A leucine in a loop of the target, a DUF5076 domain-containing protein from Pandoraea, sat among several side chains of the starting nanobody (VHH). The rest of the site ran along that loop, into a helix and across to an acidic stretch near the N-terminus.

Target sequence: MHECPIPDSVMYDEDAVEMLRVWTADQTMYCSMKIGMYQESKLLSEEAIWGVILADVARQVSTTLQQNYPRTDTDSLTLVRDHFLQELSTPTAIPSDSASQQHH

Starting nanobody: QVQLVETGGGLVQAGGSLRLSCAASGNIDSSYVMGWFRQAPGKQRELVAAITGGGTIYYADSVKGRFTISRDNTKGSVYLQMNSLKPEDTAVYYCAAENLYPPRSLRTYWGRGTQVTVSS

Backbone model:
């Protein structure tokens, strides 16, 4: 098993919760996650809180990338964000050159 | 222990403006989400606006375009600017805060509330 280490700060916090575990194996990606833990939140939906969590992951990945593999053309966060949004996006129903882009 | 104290409520004519302030005591930092709820007589308490420590904002549809939430992380304060007030905005307004991390320790802190009355 090639798994990421548990951060030291987390190992000594008895209230700590692992929210997400991501594996790449067998030509695909597997996730396990704790859903429902924020259903009692009054200020944000659990969807919004997962948005905050994922954005923090994107920022931490980007910071580590820039520190270890510095870029001179653009910053790593801009690239991560733009590709993330592109992967989440669905094609529009009416493409500028074809209304049938979603066919086939 | 977190204590929240609202100020700035009062009586205002329809179309007017009020600014609510919420001061926090205790260890409120950017890990907290803060926001405002309101409760009109005979109705359930409803979320009005919320803001994360990073500045992400939510508004209820009924107040979008009229209310603005902001926060000062160094003071642990949150504010609600209420413009174009309507009689249906009449309610007790409560400041709230939640520490989202970790979810096993999730709890909501509430202020005592401040009355906002909008007359026609």
């Amino acid at each position: 098993m090639h798994e990421c280490p548990i951060p030291d700060s987390v190992m000594y916090d008895e209230d700590a919760v692992e929210m997400l575990r991501v594996w790449t194996a067998d030509q695909t990606m597997y996730c396990s996650m704790k859903i429902g833990m924020y259903q009692e939140s009054k200020l944000l939906s659990e969807e919004a809180i997962w948005g905050v969590i994922l954005a923090d992951v994107a920022r931490q990945v980007s910071t580590t990338l820039q520190q270890n593999y510095p870029r001179t053309d653009t910053d790593s966060l801009t690239l991560v964000r733009d590709h993330f949004l592109q992967e989440l996006s669905t094609p529009t129903a009416i493409p500028s050159d074809s209304a049938s882009q979603q066919h086939h | 222990q977190v204590q929240l104290v609202e100020t700035g409520g009062g009586l205002v004519q329809a179309g007017g403006s009020l600014r609510l302030s919420c001061a926090a005591s205790g260890n409120i930092d950017s890990s907290y989400v803060m926001g405002w709820f309101r409760q009109a007589p005979g109705k359930q308490r409803e979320l009005v606006a919320a803001i994360t420590g990073g500045g992400t904002i939510y508004y209820a549809d009924s107040v979008k375009g009229r209310f603005t939430i902001s926060r000062d992380n160094t003071k642990g304060s949150v504010y609600l600017q209420m413009n174009s007030l309507k009689p249906e905005d009449t309610a007790v307004y409560y400041c709230a805060a939640e520490n989202l991390y970790p979810p096993r320790s999730l709890r909501t802190y509430w202020g005592r509330g401040t009355q906002v009355t909008v007359s026609s």

All structures and effects on binding described here were computed, and none was measured. Residues are numbered sequentially along each chain, not by an antibody scheme.

The leucine, L43, touched the binder's V33, F37, L47, A50 and E98, while CDR3 reached across to the target's D15, V17 and Y38. Each variant was built on and compared with the reference, the best design up to that point.

## Variant 1: A50Y, Y101I

The binder's A50, in CDR2, packed against target L43, and Y101 in CDR3 grazed target Y38, V52 and I53. With A50Y and Y101I, the variant ranked lower than the starting design. It could not be placed on the target with confidence. A tyrosine may have been too large for the space beside L43, but the two changes were not tested apart.

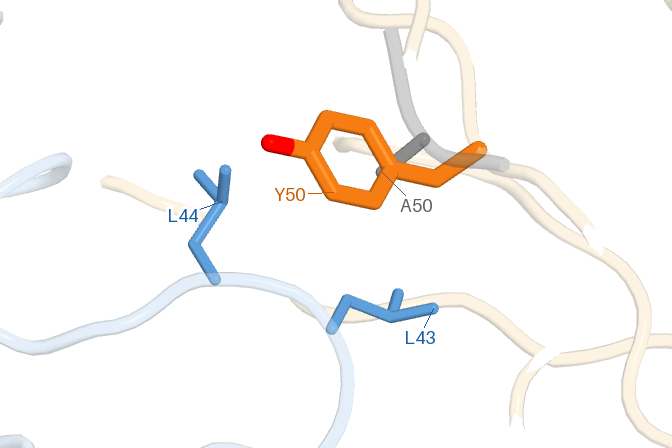
A50Y beside target L43 and L44, with the old side chain in gray, the new one in orange and target residues in blue. Here and below, any dashes link polar atoms that lie close in one sampled model; only those that persist from model to model count as bonds in the text.

## Variant 2: G35N, L106V

G35N added a side chain in CDR1 where glycine had just reached target L43, and L106V shortened a CDR3 residue lying against target E40 and S41. Predicted binding was greatly reduced, and the model found no reliable arrangement of the complex. Crowding near L43 or a loss of reach at position 106 could have been responsible.

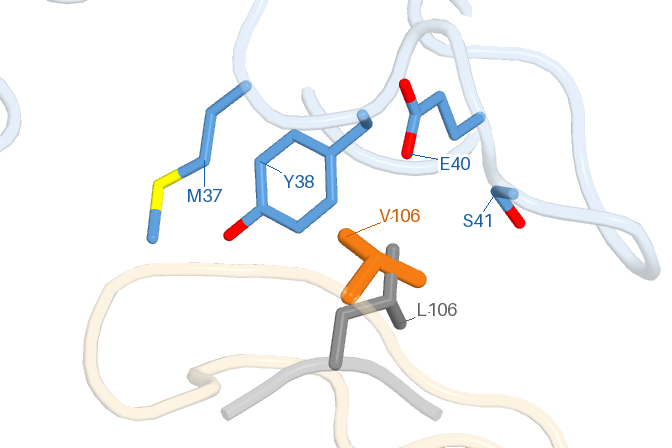
L106V with target M37, Y38, E40 and S41.

## Variant 3: L100Y, P103W

Two CDR3 residues became aromatic through L100Y and P103W. L100 had rested on target I49 and made a backbone hydrogen bond to Y38, while P103 lay against target V17, M19, M37 and Y38. The variant scored far below the reference, with no dependable binding geometry. This hydrophobic patch may have lacked room for large rings, and losing proline could also have loosened the loop.

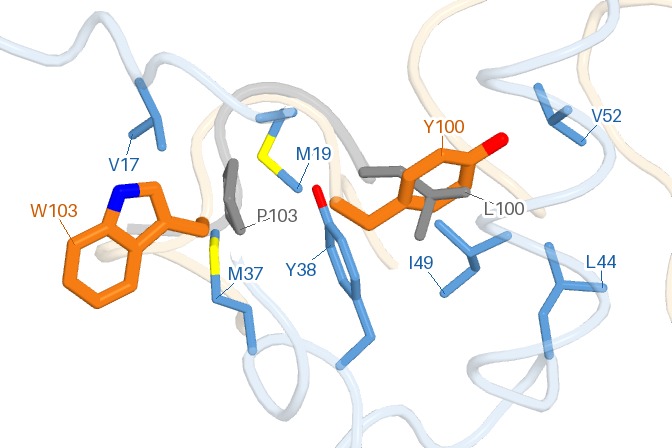
L100Y and P103W among target V17, M19, M37, Y38 and I49.

## Variant 4: I57A

I57A trimmed a CDR2 residue that had no consistent contact with the target. The variant ranked higher and became the reference. Alanine made no steady contact either, but its neighbor Y58 now packed against target L44. The smaller side chain may have let CDR2 settle differently, an indirect effect at most.

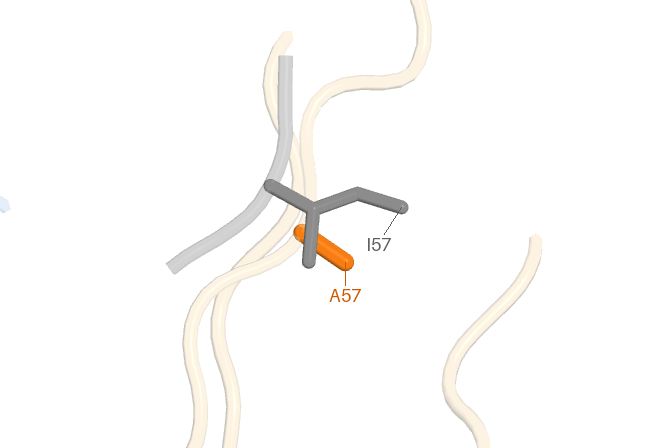
I57A, with no target residue near enough to be drawn.

## Variant 5: A50S, L100T, Y101A, L106I

This variant combined A50S, L100T, Y101A and L106I. In the current reference, A50 touched target L43, and L100 touched I49 and V52 while bonding through its backbone to Y38. Y101 lay on target I53 and hydrogen-bonded to D56, and L106 rested against Y38 and S41.

The combination ranked far worse, and its position on the target was uncertain. Putting hydroxyl groups against hydrophobic residues at positions 50 and 100 was a plausible cost, though no single change could be blamed.

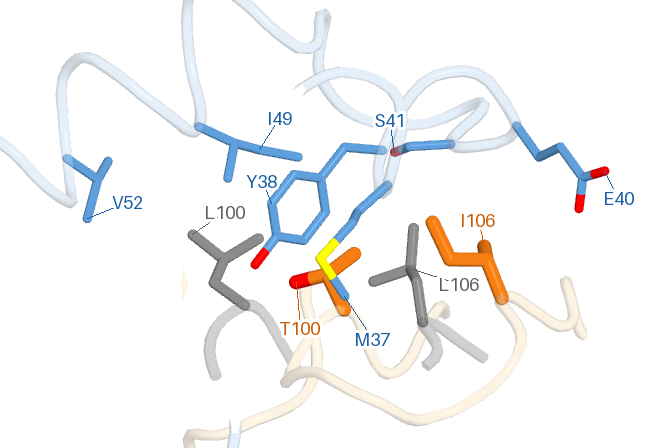
L106I and L100T near target Y38, S41, I49 and V52.

## Variant 6: L100I, P102R

L100I swapped the leucine against target I49 and V52 for its isomer, and P102R replaced a proline that by now had no steady target contact. Predicted binding improved, and both changes were carried forward.

I100 kept the packing and the backbone bond to target Y38, while R102 formed a salt bridge with target D13. The binder's Y101 and R104 lost their packing on I53 and D15, respectively. A long, positive side chain suited the acidic loop and was the likelier source of the gain, although the pair was tested together.

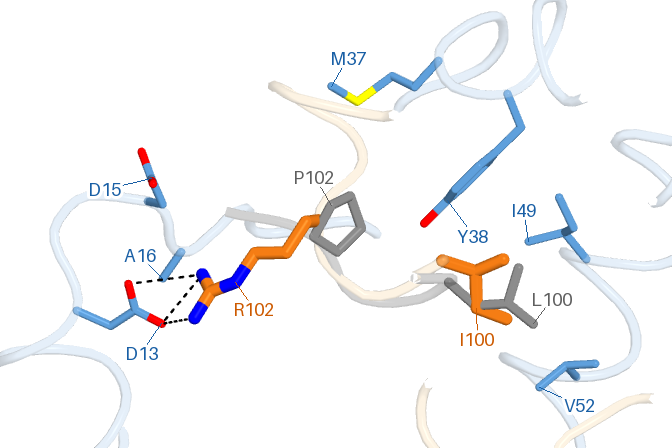
L100I and P102R with target D13, D15, Y38, I49 and V52.

## Variant 7: R104K

R104 in CDR3 formed a salt bridge with target D15 and packed on V17. After R104K, predicted binding was essentially unchanged, and the reference stayed. Lysine kept the V17 contact without the salt bridge, suggesting that this particular ion pair was dispensable.

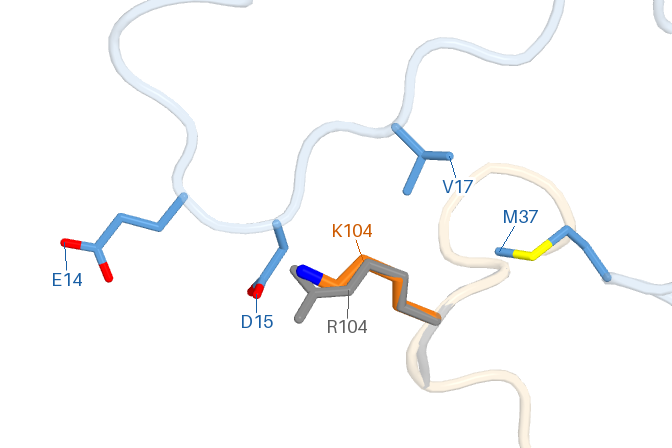
R104K beside target E14, D15 and V17.

## Variant 8: A96L, E98D, R102S, P103N

A96L, E98D, R102S and P103N all fell in CDR3. A96 had only brushed target L43, whereas E98 hydrogen-bonded to S41 and the K42 backbone and packed along S41 to L43. R102 paired with target D13, and P103 covered V17, M37 and Y38.

The variant ranked far lower. L96 reached target K42 and L43, but the shorter D98 lost both hydrogen bonds and S102 lost the salt bridge. N103 shifted toward target D15, A16 and V17, bonding to the D15 backbone, and binder T108 left K42. The new contacts apparently could not replace those lost.

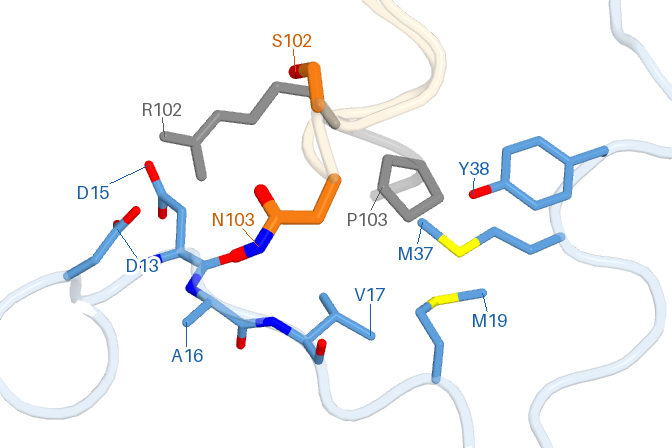
P103N and R102S near target D13, D15, V17, M37 and Y38.

## Variant 9: A96F

A96F alone put a ring where alanine had made glancing contact with target L43. The change was expected to hurt binding substantially. F96 packed on target K42 and L43, but the binder's E98 lost its packing on both. The ring probably intruded on space that the glutamate used better.

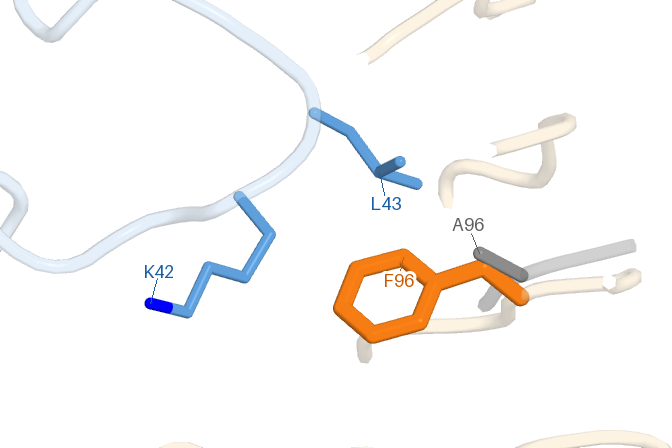
A96F next to target K42 and L43.

## Variant 10: T52V, A96G, E98S, L106Q

T52V altered a CDR2 residue at the fringe of target L44 and V52, and A96G one at the fringe of L43. E98S replaced the hydrogen-bonding partner of target S41 and K42, and L106Q the leucine on Y38 and S41.

This set scored far below the reference. The binder's V52 and G96 remained marginal, S98 made neither hydrogen bond, and Q106 held only target Y38. T108 again lost target K42. A weaker hold on the S41 to L43 segment was the likely cause.

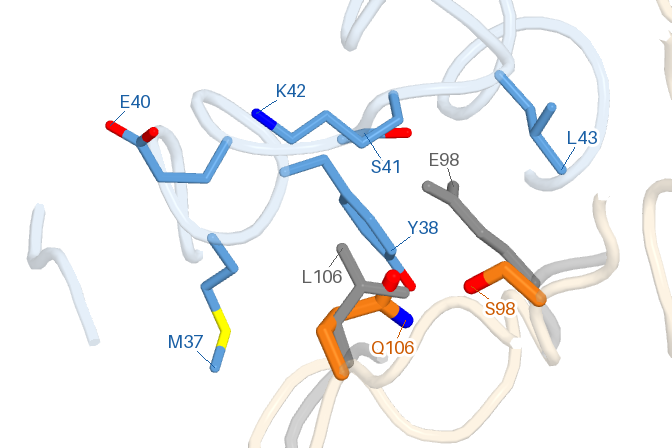
E98S and L106Q along target Y38, S41, K42 and L43.

## Variant 11: R104K, R107K

R104K, at the residue contacting target D15 and V17, was paired with R107K, at a CDR3 position without a steady partner. The variant ranked level with the reference and was not kept. K104 retained only V17 and K107 gained nothing, so neither arginine seemed essential.

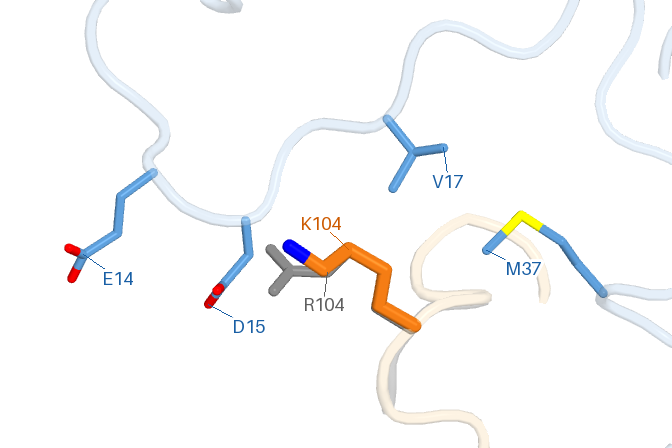
R104K with target D15, V17 and M37.

## Variant 12: Y58V

Y58V removed a CDR2 ring that lay against target L44 and A48. Predicted binding stayed about the same, and the reference kept tyrosine. Valine still touched L44, although the A48 contact disappeared, as did that of binder L47 with target L43. A smaller hydrophobic group appeared sufficient here.

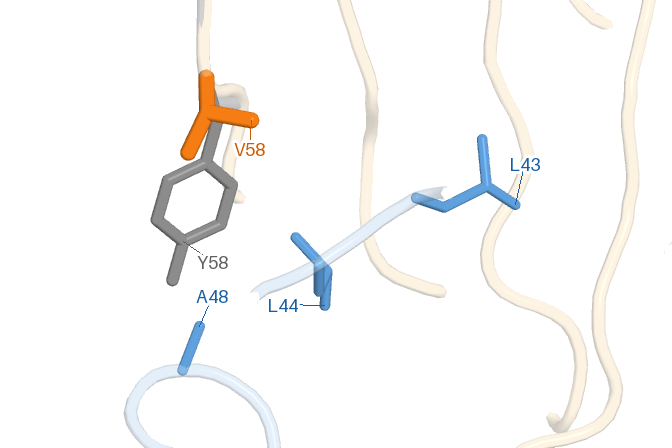
Y58V beside target L43, L44 and A48.

## Variant 13: Y32W, Y101M, R104K, S105N

Y32W in CDR1 and S105N in CDR3 changed residues with no regular target contact. They came with Y101M, which removed a hydrogen bond to target D56, and R104K, at the partner of D15 and V17. The variant ranked better, and all four changes entered the reference.

W32 and M101 had no steady contacts, and N105 just reached target D15. This time K104 bridged to D15 but left V17, while binder E98 lost its packing on K42. These contacts did not explain the gain.

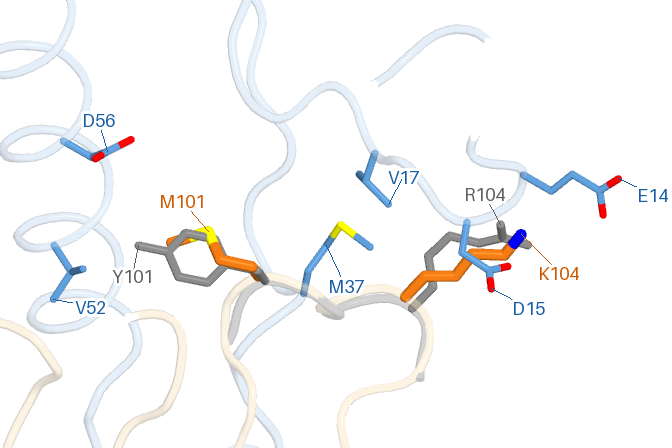
R104K and Y101M with target D15, V17, V52 and D56.

## Variant 14: M34W, A96L, E98H, T108E

M34W in CDR1 and A96L enlarged two residues that lightly touched target L43. E98H replaced the glutamate bonded to S41 and the K42 backbone, and T108E changed a CDR3 residue resting on K42.

Predicted binding was sharply reduced. E108 gained a salt bridge to target K42, L96 packed on L43 and W34 stayed marginal. H98 kept the bond to S41 but not to K42. The binder's F37 and L47 lost L43, and K104 lost D15. Added bulk may have pushed L43 away from the framework.

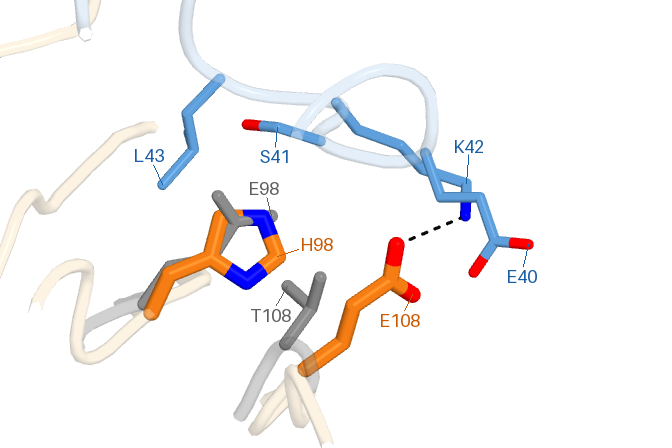
E98H and T108E around target S41, K42 and L43.

## Variant 15: A97I, E98M, R102H, L106H

The changes were A97I, E98M, R102H and L106H, all in CDR3. A97 had skimmed target L43, E98 bonded to S41 and K42, R102 paired with D13, and L106 lay on Y38 and S41.

The result ranked far worse than the reference. I97 remained peripheral, M98 merely packed on target S41, and H102 had no steady partner. H106 packed on target M37 and Y38 and bonded to the M37 backbone, while T108 lost K42. Losing the polar links at 98 and 102 probably outweighed the new bond.

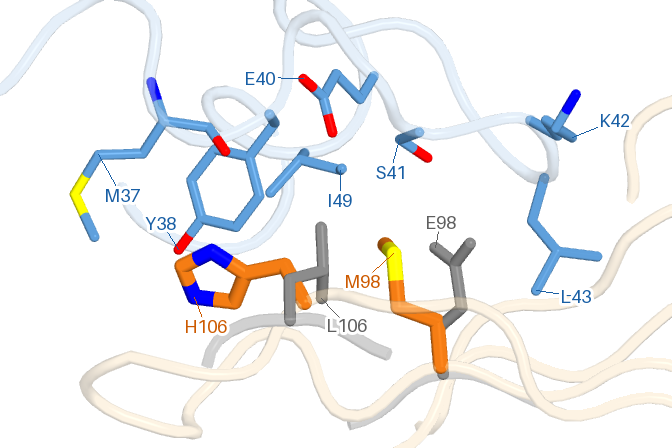
E98M and L106H near target M37, Y38, S41 and K42.

## Variant 16: I100L

I100L restored the original leucine where isoleucine touched target I49 and V52 and bonded through its backbone to Y38. The variant scored about even with the reference, which was retained. L100 kept the bond and packed on Y38 and I49, while binder K104 lost its bridge to D15. Either isomer seemed to fit, which pointed further to P102R as the useful change in variant 6.

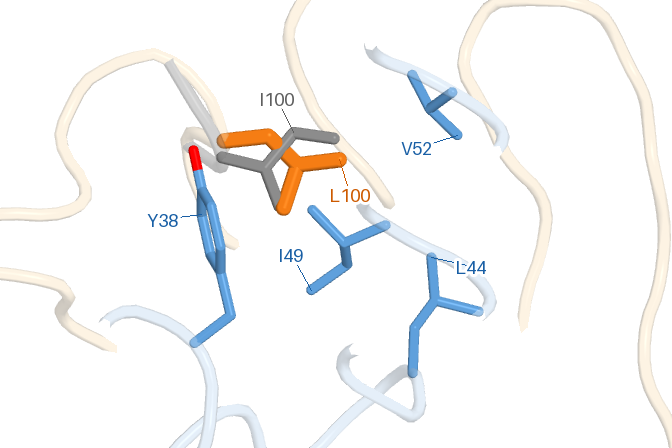
I100L among target Y38, L44, I49 and V52.

## What the predictions favored

The best design was variant 13, carrying Y32W, I57A, L100I, Y101M, P102R, R104K and S105N. It ranked far higher than the start, with a confidently predicted interface.

Final nanobody: QVQLVETGGGLVQAGGSLRLSCAASGNIDSSWVMGWFRQAPGKQRELVAAITGGGTAYYADSVKGRFTISRDNTKGSVYLQMNSLKPEDTAVYYCAAENIMRPKNLRTYWGRGTQVTVSS

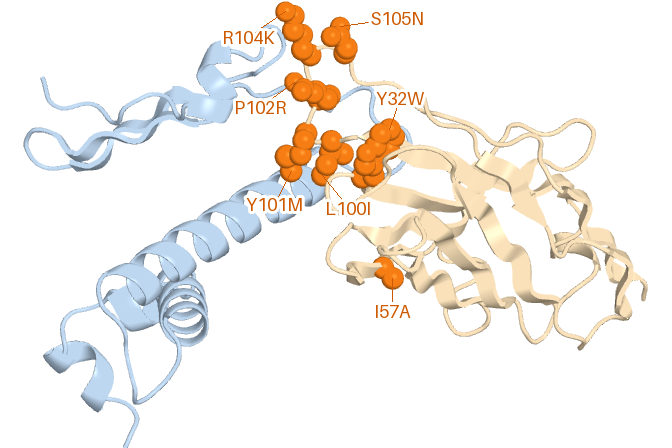
The final complex, with the target in pale blue, the binder in pale orange and side chains that differ from the start as orange spheres.

The predictions favored a hydrophobic seat for target L43, formed by the binder's V33, F37, L47 and A50, with position 96 left small. Beside it, glutamate at 98 had the length and polarity to bond to both S41 and the K42 backbone, and T108 rested on K42. Every variant replacing E98 ranked far lower, though each carried other changes too.

On the target's hydrophobic surface, the favored binder residues were leucine or isoleucine at 100 against I49, proline at 103 against V17, M37 and Y38, and leucine at 106 against Y38. Tyrosine or valine at 58 served to cover L44. The acidic loop appeared to suit arginine at 102, facing D13, and accepted either arginine or lysine at 104, near D15.

The predictions argued against bulk around L43, most clearly at position 96, and against giving up the hydrogen bonds of E98 for new contacts elsewhere.